# Swapping side chains on a nanobody against a CoA-binding protein

The target is a CoA-binding domain-containing protein from Bacteroidia.

Target sequence: MKVTKNQIDTFLEPKKLAVAGVSRNEKKFGHVVFKELSKHGYEVLPINPKTDNINGTTCYPDVESLPENIDSILILTPKFETDKILQSSIKRGIKNIWVQQSSDTKETLRIAEEYEKEIILNKCIFMFAEPIRGVHKFHRTINKIFGALPK

Starting nanobody, numbered sequentially rather than by an antibody scheme: QVQLVESGGGLVQAGGSLRLSCAASGSGITSVAGGWYRQAPGKERELVAAIDLNGDTNYADSVKGRFTISRDNAKNTVYLQMNSLKPEDTAVYYCNFLLSVRDDGITEQEMYWGKGTPVTVSS

Predicted starting complex, target first:
């Protein structure tokens, strides 16, 4: 399945998204994504069934509990959880779905092929750098996120 | 558990070359994605080059055609070959890894930063 530049731009420009696979463990990528996107002006709605709060932000137990106005989801779950979250996102009608590189399986690809709307697969949100106009601000945000030195 | 070993920086004349490496060691590492950022004095940190788990690469416009990023998954190591160096390439270069780590049968991604490798390009 081919990922278009317009899909990436559409996913990134609202600065509001749900993120599945966010944990309290600061080393885990989901925590890093949540923390850094929030710091850079994104409204991030974390999904984690095991807690109701991450760093003072309300955490949602599942996709079904998200507010109605959420149109984008980033899926960072371990492979064994990803397909359930993806199918819930499709059933909920979420328009812009990104499955993080390393979260997908062969079944993930099959689900995406059956779903007529294109899904961003097999791309790392933090490794992606676009020099294009609409994405230029996000590229700067990504550079700042990676520019924060761990102590 | 995970440790990063950085090497390859230093002082070089303009037009010269350097090769940076960053190796991750630790139990459970199954794959490596990563790259380099750099920060010159008085400037913000910027992406230089990145390579993902599929081996796809991305470069800052200022280094395209001069720098090459590569990866050795067997050694959990990424490399940055820097050719045709210019004084404006002077900076501290930080490697950043996104590692796939298997623990108790579950594979998850973890992020690590290097301490930084100074590079000085004299004219």
């Amino acid at each position: 399945m081919k990922v278009t530049k317009n899909q990436i731009d559409t996913f990134l420009e609202p600065k509001k998204l749900a993120v599945a696979g966010v944990s309290r463990n600061e080393k885990k990528f989901g925590h890093v994504v949540f923390k850094e996107l929030s710091k850079h002006g994104y409204e991030v709605l974390p999904i984690n069934p095991k807690t109701d709060n991450i760093n003072g932000t309300t955490c949602y137990p599942d996709v079904e509990s998200l507010p109605e106005n959420i149109d984008s989801i980033l899926i960072l779950t371990p492979k064994f959880e990803t397909d359930k979250i993806l199918q819930s996102s499709i059933k909920r009608g979420i328009k812009n779905i990104w499955v993080q590189q390393s979260s997908d399986t062969k079944e993930t690809l099959r689900i995406a092929e059956e779903y007529e709307k294109e899904i961003i697969l097999n791309k790392c949100i933090f490794m992606f750098a676009e020099p294009i106009r609409g994405v230029h601000k996000f590229h700067r945000t990504i550079n700042k996120i990676f520019g924060a030195l761990p102590k | 558990q995970v440790q990063l070993v950085e090497s390859g920086g230093g002082l070089v004349q303009a037009g010269g070359s350097l090769r940076l490496s960053c190796a991750a060691s630790g139990s459970g590492i199954t794959s490596v994605a990563g790259g380099w950022y750099r920060q010159a004095p008085g400037k913000e940190r910027e992406l230089v080059a990145a390579i993902d788990l599929n081996g796809d690469t991305n470069y800052a416009d200022s280094v395209k055609g001069r720098f090459t990023i590569s990866r050795d998954n067997a050694k959990n190591t990424v490399y940055l070959q820097m050719n045709s160096l210019k004084p404006e390439d002077t900076a501290v270069y930080y490697c950043n890894f996104l590692l796939s780590v298997r623990d108790d049968g579950i594979t998850e991604q973890e992020m690590y930063w290097g301490k930084g490798t100074p590079v000085t390009v004299s004219s």

All structures and binding outcomes here are computed predictions, and none comes from an experiment.

## Mutant 1: Asn54Gly

Asn54, in the binder's CDR2 loop, hydrogen-bonds to the target's Asn122. With glycine there, predicted affinity stays about level with the starting design, so the swap is not kept.

The binder shifts, and Gly54 only grazes the target's Gln101. The hydrogen bond seems to be worth little.

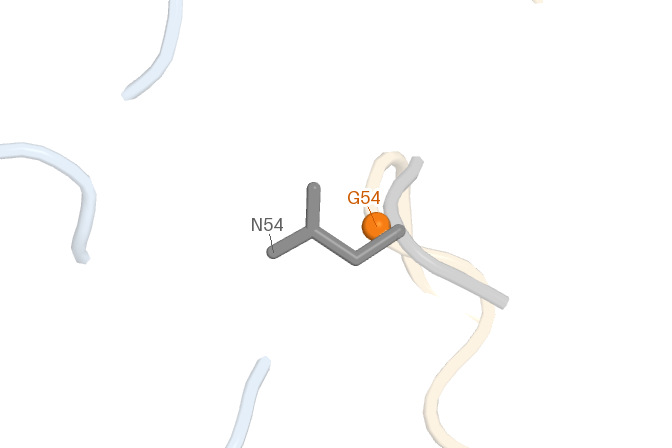
Asn54Gly, with old side chains in gray, new in orange and target residues in blue, though none is near enough to appear here. Here and below, any dashes link polar atoms that lie close in one sampled model; the description keeps to bonds found in a majority of the models.

## Mutant 2: Glu110Lys

Glu110, in the binder's CDR3, lies against the target's Lys27 and Lys28 and forms a salt bridge with Lys28. The binder with Glu110Lys is predicted to underperform the starting design.

No reliable pose emerges. Reversing the charge beside two lysines probably turns attraction into repulsion.

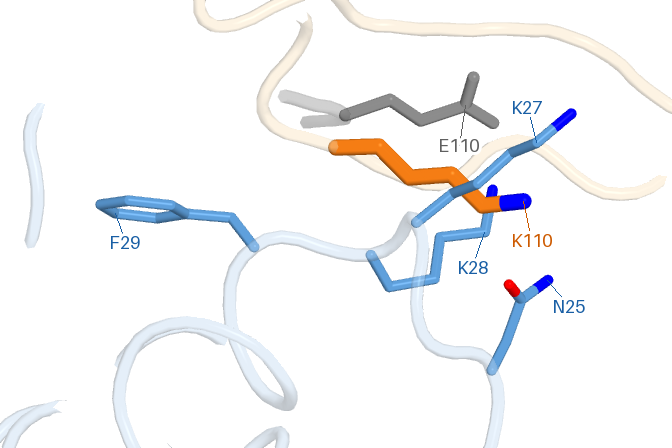
Glu110Lys laid onto the earlier pose, with target Asn25, Lys27, Lys28 and Phe29.

## Mutant 3: Tyr112Asp

The binder's Tyr112, also in CDR3, rests against the target's Lys27. The computed verdict on Tyr112Asp is reduced binding.

The mutant cannot be placed with confidence. An acid might seem a natural partner for lysine, but lysine also has a long hydrocarbon stem, which a broad ring probably covers better.

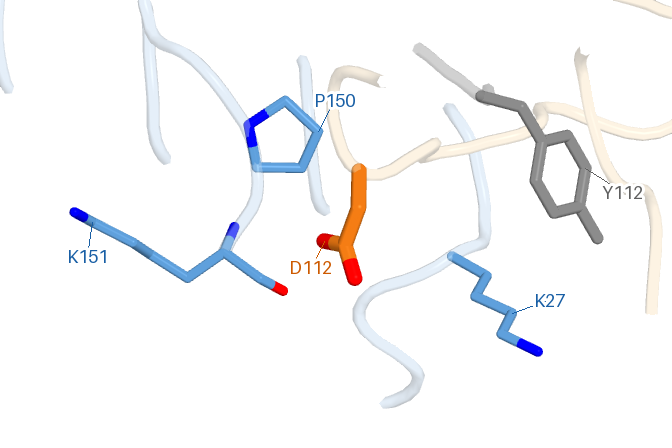
Tyr112Asp laid onto the earlier pose, with target Lys27, Pro150 and Lys151.

## Mutant 4: Asp52Arg

Asp52, in the binder's CDR2, touches and hydrogen-bonds to the target's Gln101. The predicted affinity with Asp52Arg trails that of the starting design.

The new geometry is uncertain. Arginine is much longer and oppositely charged, and may not fit where aspartate did.

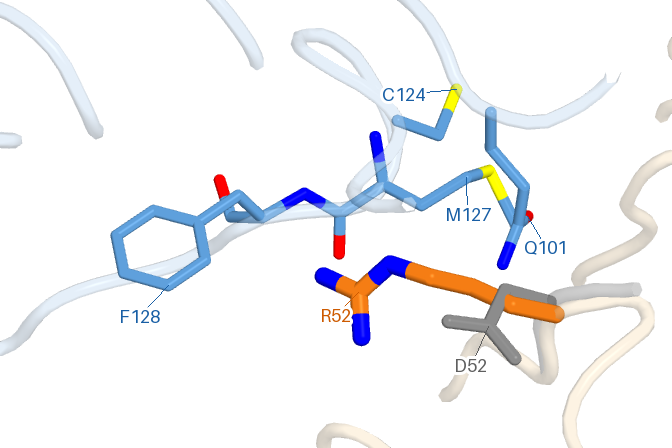
Asp52Arg laid onto the earlier pose, with target Gln101, Cys124, Met127 and Phe128.

## Mutant 5: Ser100Pro

The binder's Ser100, in CDR3, hydrogen-bonds to the target's Ser102. With Ser100Pro, modelled engagement with the target fades.

There is no dependable pose to inspect. Proline removes the hydroxyl and constrains the backbone, and either change could unsettle the loop.

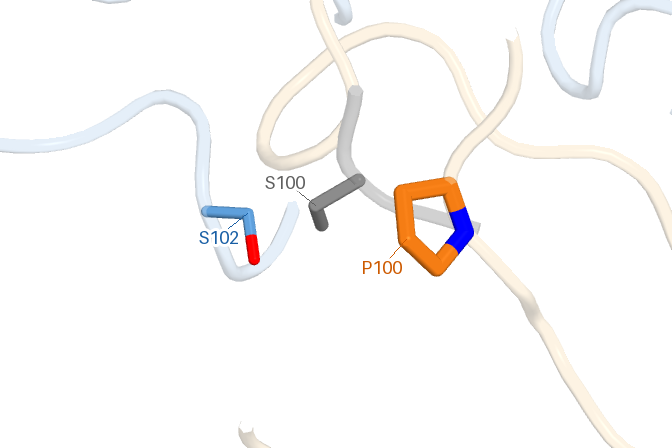
Ser100Pro beside target Ser102.

## Mutant 6: Ile51Trp

Ile51, in the binder's CDR2, only brushes the target's Met127. Ile51Trp is a keeper: it is predicted to bind far better and becomes the best design so far.

Trp51 itself still hardly reaches Met127, but the pose moves. The binder's Asp52 now lies against Met127, and its Met111 against the target's Phe126. Meanwhile, binder residues Asp52 and Leu53 lose their hydrogen bonds to target Gln101, and Leu53 leaves target Ser102. The bulky ring may act indirectly, reseating the binder so that it trades polar contacts for hydrophobic ones.

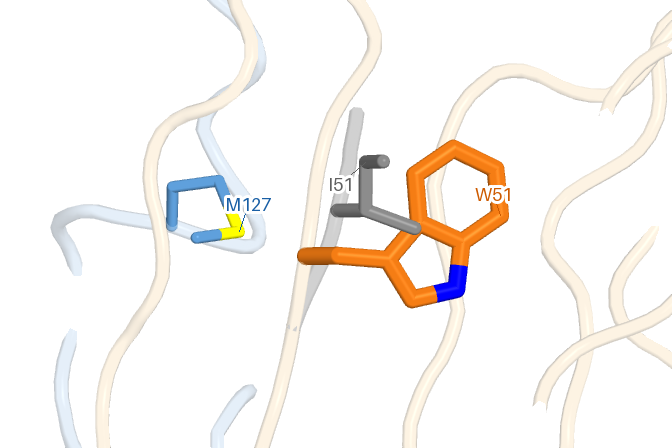
Ile51Trp beside target Met127.

## Mutant 7: Val32His

Val32, in the binder's CDR1, sits against the target's Ser102. With Val32His, predicted affinity sinks far below the best design so far.

No convincing complex results. A larger, polar ring may crowd a spot that suits compact valine.

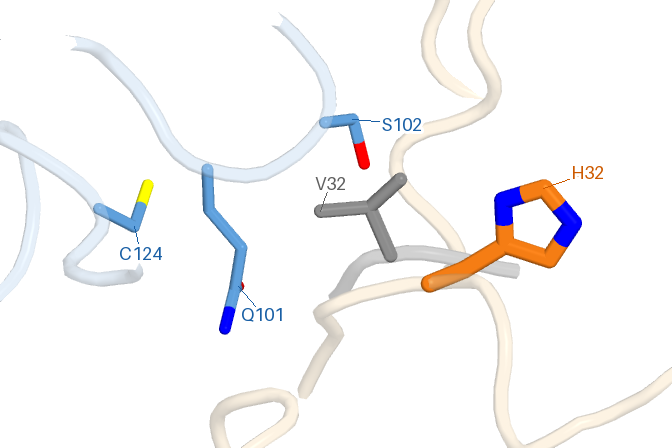
Val32His with target Gln101, Ser102 and Cys124.

## Mutant 8: Gly34Trp

The binder's Gly34, also in CDR1, makes only glancing contact with the target's Phe126. The binder with Gly34Trp is expected to underperform the best design so far by a wide margin.

Its placement is unresolved. There may be no room for tryptophan, either at the interface or within the nanobody.

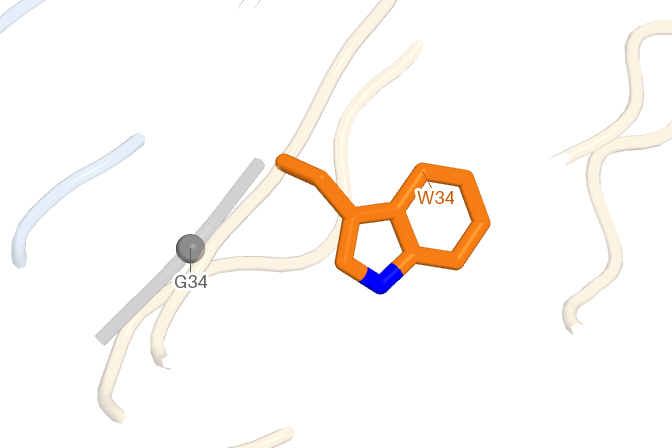
Gly34Trp, with no target residue close enough to draw.

## Mutant 9: Tyr112Gly

This swap removes the binder's Tyr112 side chain, which still leans on the target's Lys27. The predicted verdict is sharply reduced binding.

No trustworthy pose is found. Both aspartate and glycine fare poorly here, which suggests that losing the ring is the shared problem.

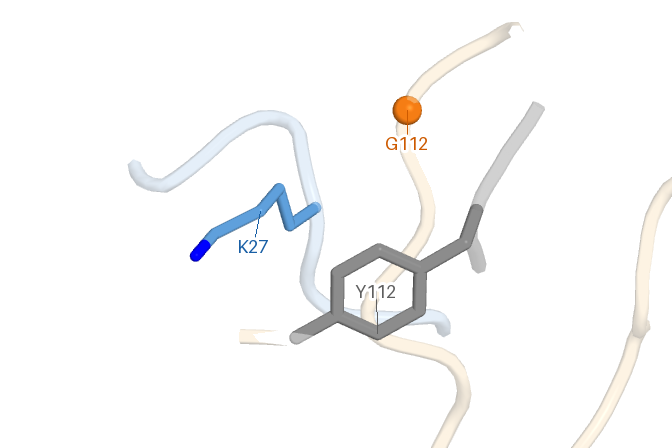
Tyr112Gly laid onto the earlier pose, with target Lys27.

## Mutant 10: Asn54Gly + Asp103Thr

The binder's Asn54 now hydrogen-bonds to the backbone of target Asn122, while its Asp103, in CDR3, has no lasting target contact. The pair's computed affinity roughly equals that of the best design so far, and neither swap is kept.

Gly54 skims the target's Gln101 and Asn122, and Thr103 finds no steady partner. The binder's Leu53 regains its backbone hydrogen bond to Gln101, perhaps offsetting the one lost.

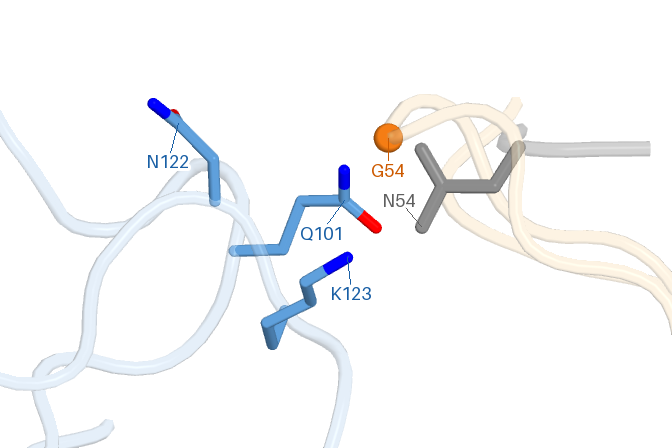
Asn54Gly with target Gln101, Asn122 and Lys123.

## Mutant 11: Gln109Tyr

Gln109, in the binder's CDR3, pairs backbone to backbone with the target's Phe29 and hydrogen-bonds to target Gln100 and the backbone of Gln101. With Gln109Tyr, predicted engagement falls steeply.

The mutant has no well-defined pose. Glutamine's amide can both donate and accept hydrogen bonds, and a rigid phenol probably cannot reach the same partners.

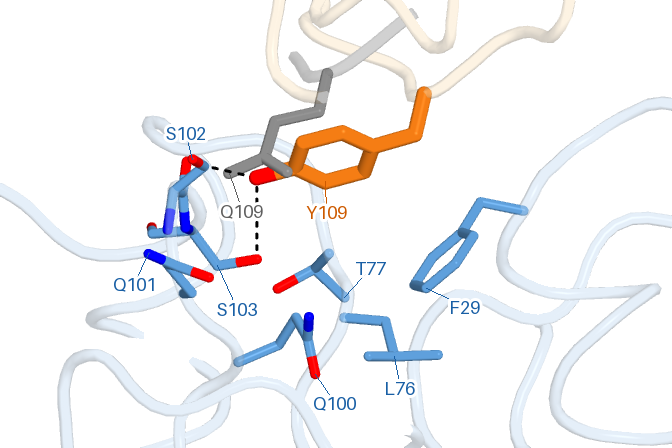
Gln109Tyr among target residues including Phe29, Gln100, Gln101 and Ser103.

## Mutant 12: Glu110Arg

Arginine replaces the binder's Glu110, which touches target Lys27 and forms a salt bridge with Lys28. This one is dropped, with far worse predicted binding.

Arg110 still touches Lys28, but the salt bridge is gone and the pose shifts. Binder Glu108 comes off target Pro78, and binder Tyr112 off Lys27. As with lysine, positive charge is the likely culprit.

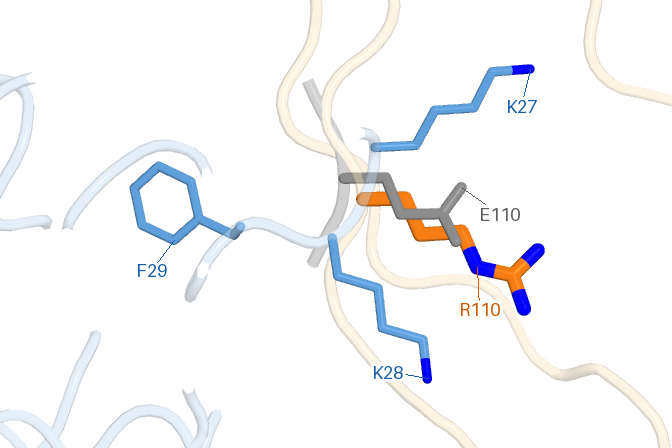
Glu110Arg with target Lys27, Lys28 and Phe29.

## Mutant 13: Glu108Asp

The binder's Glu108, in CDR3, lies against the target's Lys28 and Pro78 and forms a salt bridge with that lysine. With Glu108Asp, predicted affinity rises above the best design so far, and the swap is carried forward.

Asp108 keeps the salt bridge and the Pro78 contact as the pose adjusts. Binder Thr107 now nestles against target Lys79 with a backbone-to-backbone hydrogen bond, and binder Gln109 gains a hydrogen bond to target Ser103, although binder Asn58 loses its bond to the backbone of target Met127. The shorter acid may draw the loop closer.

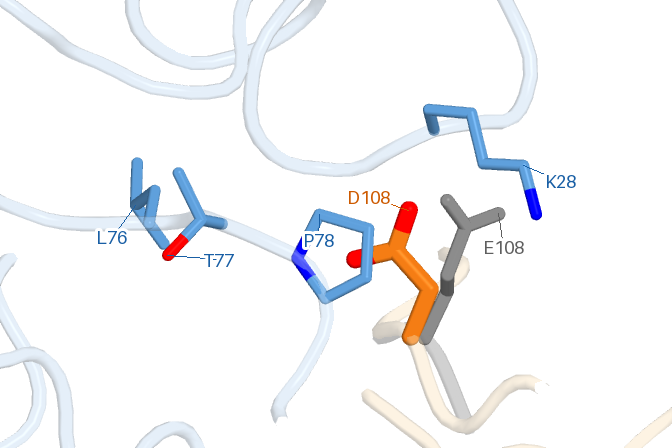
Glu108Asp with target Lys28, Leu76, Thr77 and Pro78.

## Mutant 14: Leu98Tyr

Leu98, in the binder's CDR3, presses on the target's Phe29. The binder with Leu98Tyr is predicted to fall far short of the best design so far.

It cannot be positioned reliably. Tyrosine's length and hydroxyl probably suit this hydrophobic contact less well than leucine does.

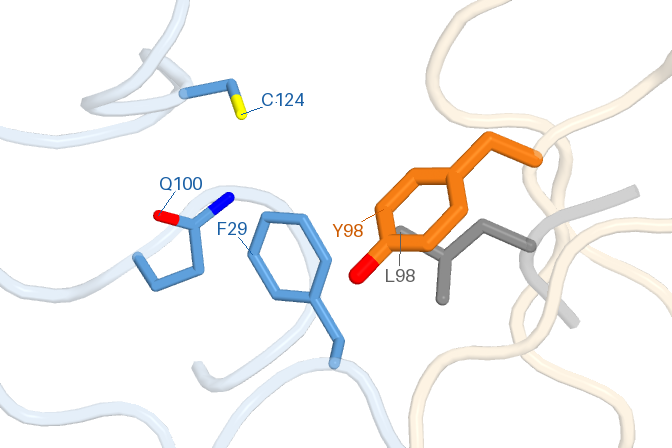
Leu98Tyr with target Phe29, Gln100 and Cys124.

## Mutant 15: Ala50Pro + Asp56Glu

In the binder's CDR2, Ala50 touches the target's Met127, and Asp56 forms a salt bridge with the target's Lys123. The computed verdict on the pair is improved binding, and both swaps are kept.

Pro50 contacts target Arg133 as well as Met127, while Glu56 loses the salt bridge and just brushes Met127. Added packing by proline is a plausible explanation, but neither swap is tried alone, so the credit belongs to the pair.

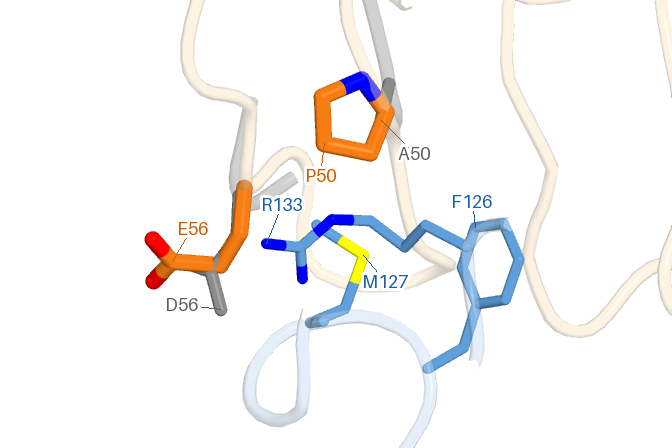
Ala50Pro + Asp56Glu with target Phe126, Met127 and Arg133, the old binder laid onto the new pose.

## Mutant 16: Leu53Ile

The binder's Leu53, in CDR2, rests on the target's Gln101. Predicted affinity with Leu53Ile about equals that of the best design so far, so leucine stays.

Ile53 makes the same contact, suggesting that the branching of the side chain matters little here.

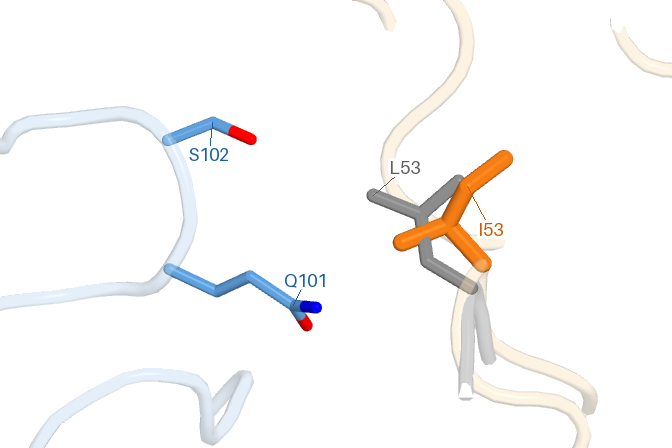
Leu53Ile with target Gln101 and Ser102.

## Mutant 17: Asp108Tyr

The binder's Asp108 pairs its charge with target Lys28 and touches target Pro78. With Asp108Tyr, modelled engagement weakens greatly, so aspartate stays.

Tyr108 touches both residues but cannot form the salt bridge. Binder Thr107 loses its hold on target Lys79, and binder Gln109 its bond to target Ser103. This position seems to reward both negative charge and short reach.

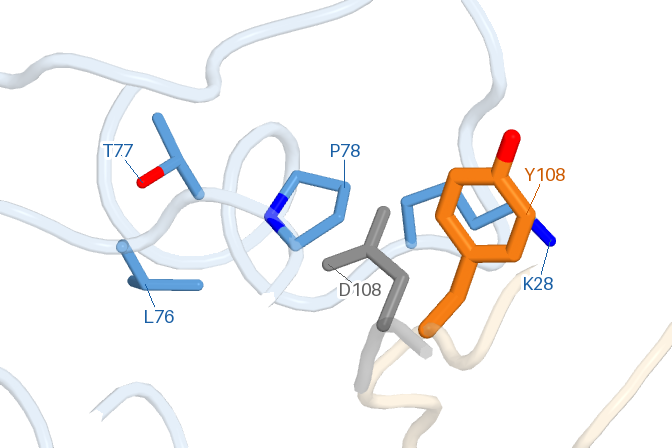
Asp108Tyr with target Lys28, Leu76, Thr77 and Pro78.

## What this target wants from a binder

The best design overall carries Ala50Pro + Ile51Trp + Asp56Glu + Glu108Asp. It is predicted to bind far better than the start, with a confidently modelled interface.

Final sequence: QVQLVESGGGLVQAGGSLRLSCAASGSGITSVAGGWYRQAPGKERELVAPWDLNGETNYADSVKGRFTISRDNAKNTVYLQMNSLKPEDTAVYYCNFLLSVRDDGITDQEMYWGKGTPVTVSS

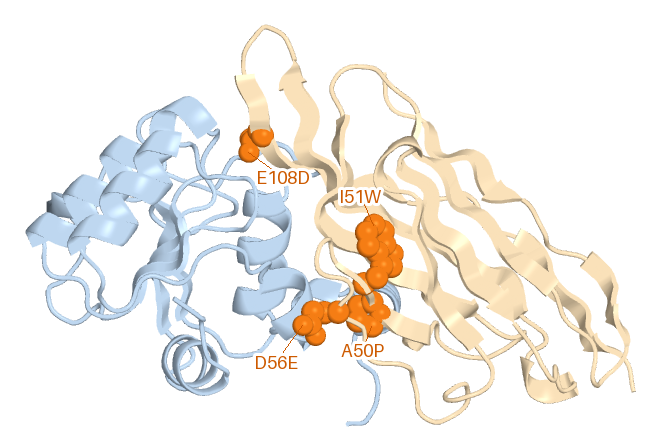
The final complex, with the target in pale blue, the binder in pale orange and changed side chains as orange spheres.

The predictions favor an interface carried largely by the binder's CDR3. They prefer a short acid at 108 and an acid at 110 facing target Lys28, a glutamine at 109 for hydrogen bonds, a tyrosine ring at 112 against target Lys27, and leucine at 98 against target Phe29. Binder Ile106, Thr107 and Met111 add packing or backbone bonds, though no swap tests them.

In CDR2, the predictions favor tryptophan at 51, apparently for its effect on the pose, and Pro50 together with Glu56 near target Met127. The binder's framework residues Tyr37 and Leu47 join Pro50 around target Arg133. Binder positions 53 and 54 tolerate the swaps tried.

The changes to avoid in the binder, by these predictions, are positive charge at 110, arginine at 52, proline at 100, loss of the ring at 112, and bulky rings at 32, 34, 98, 108 or 109.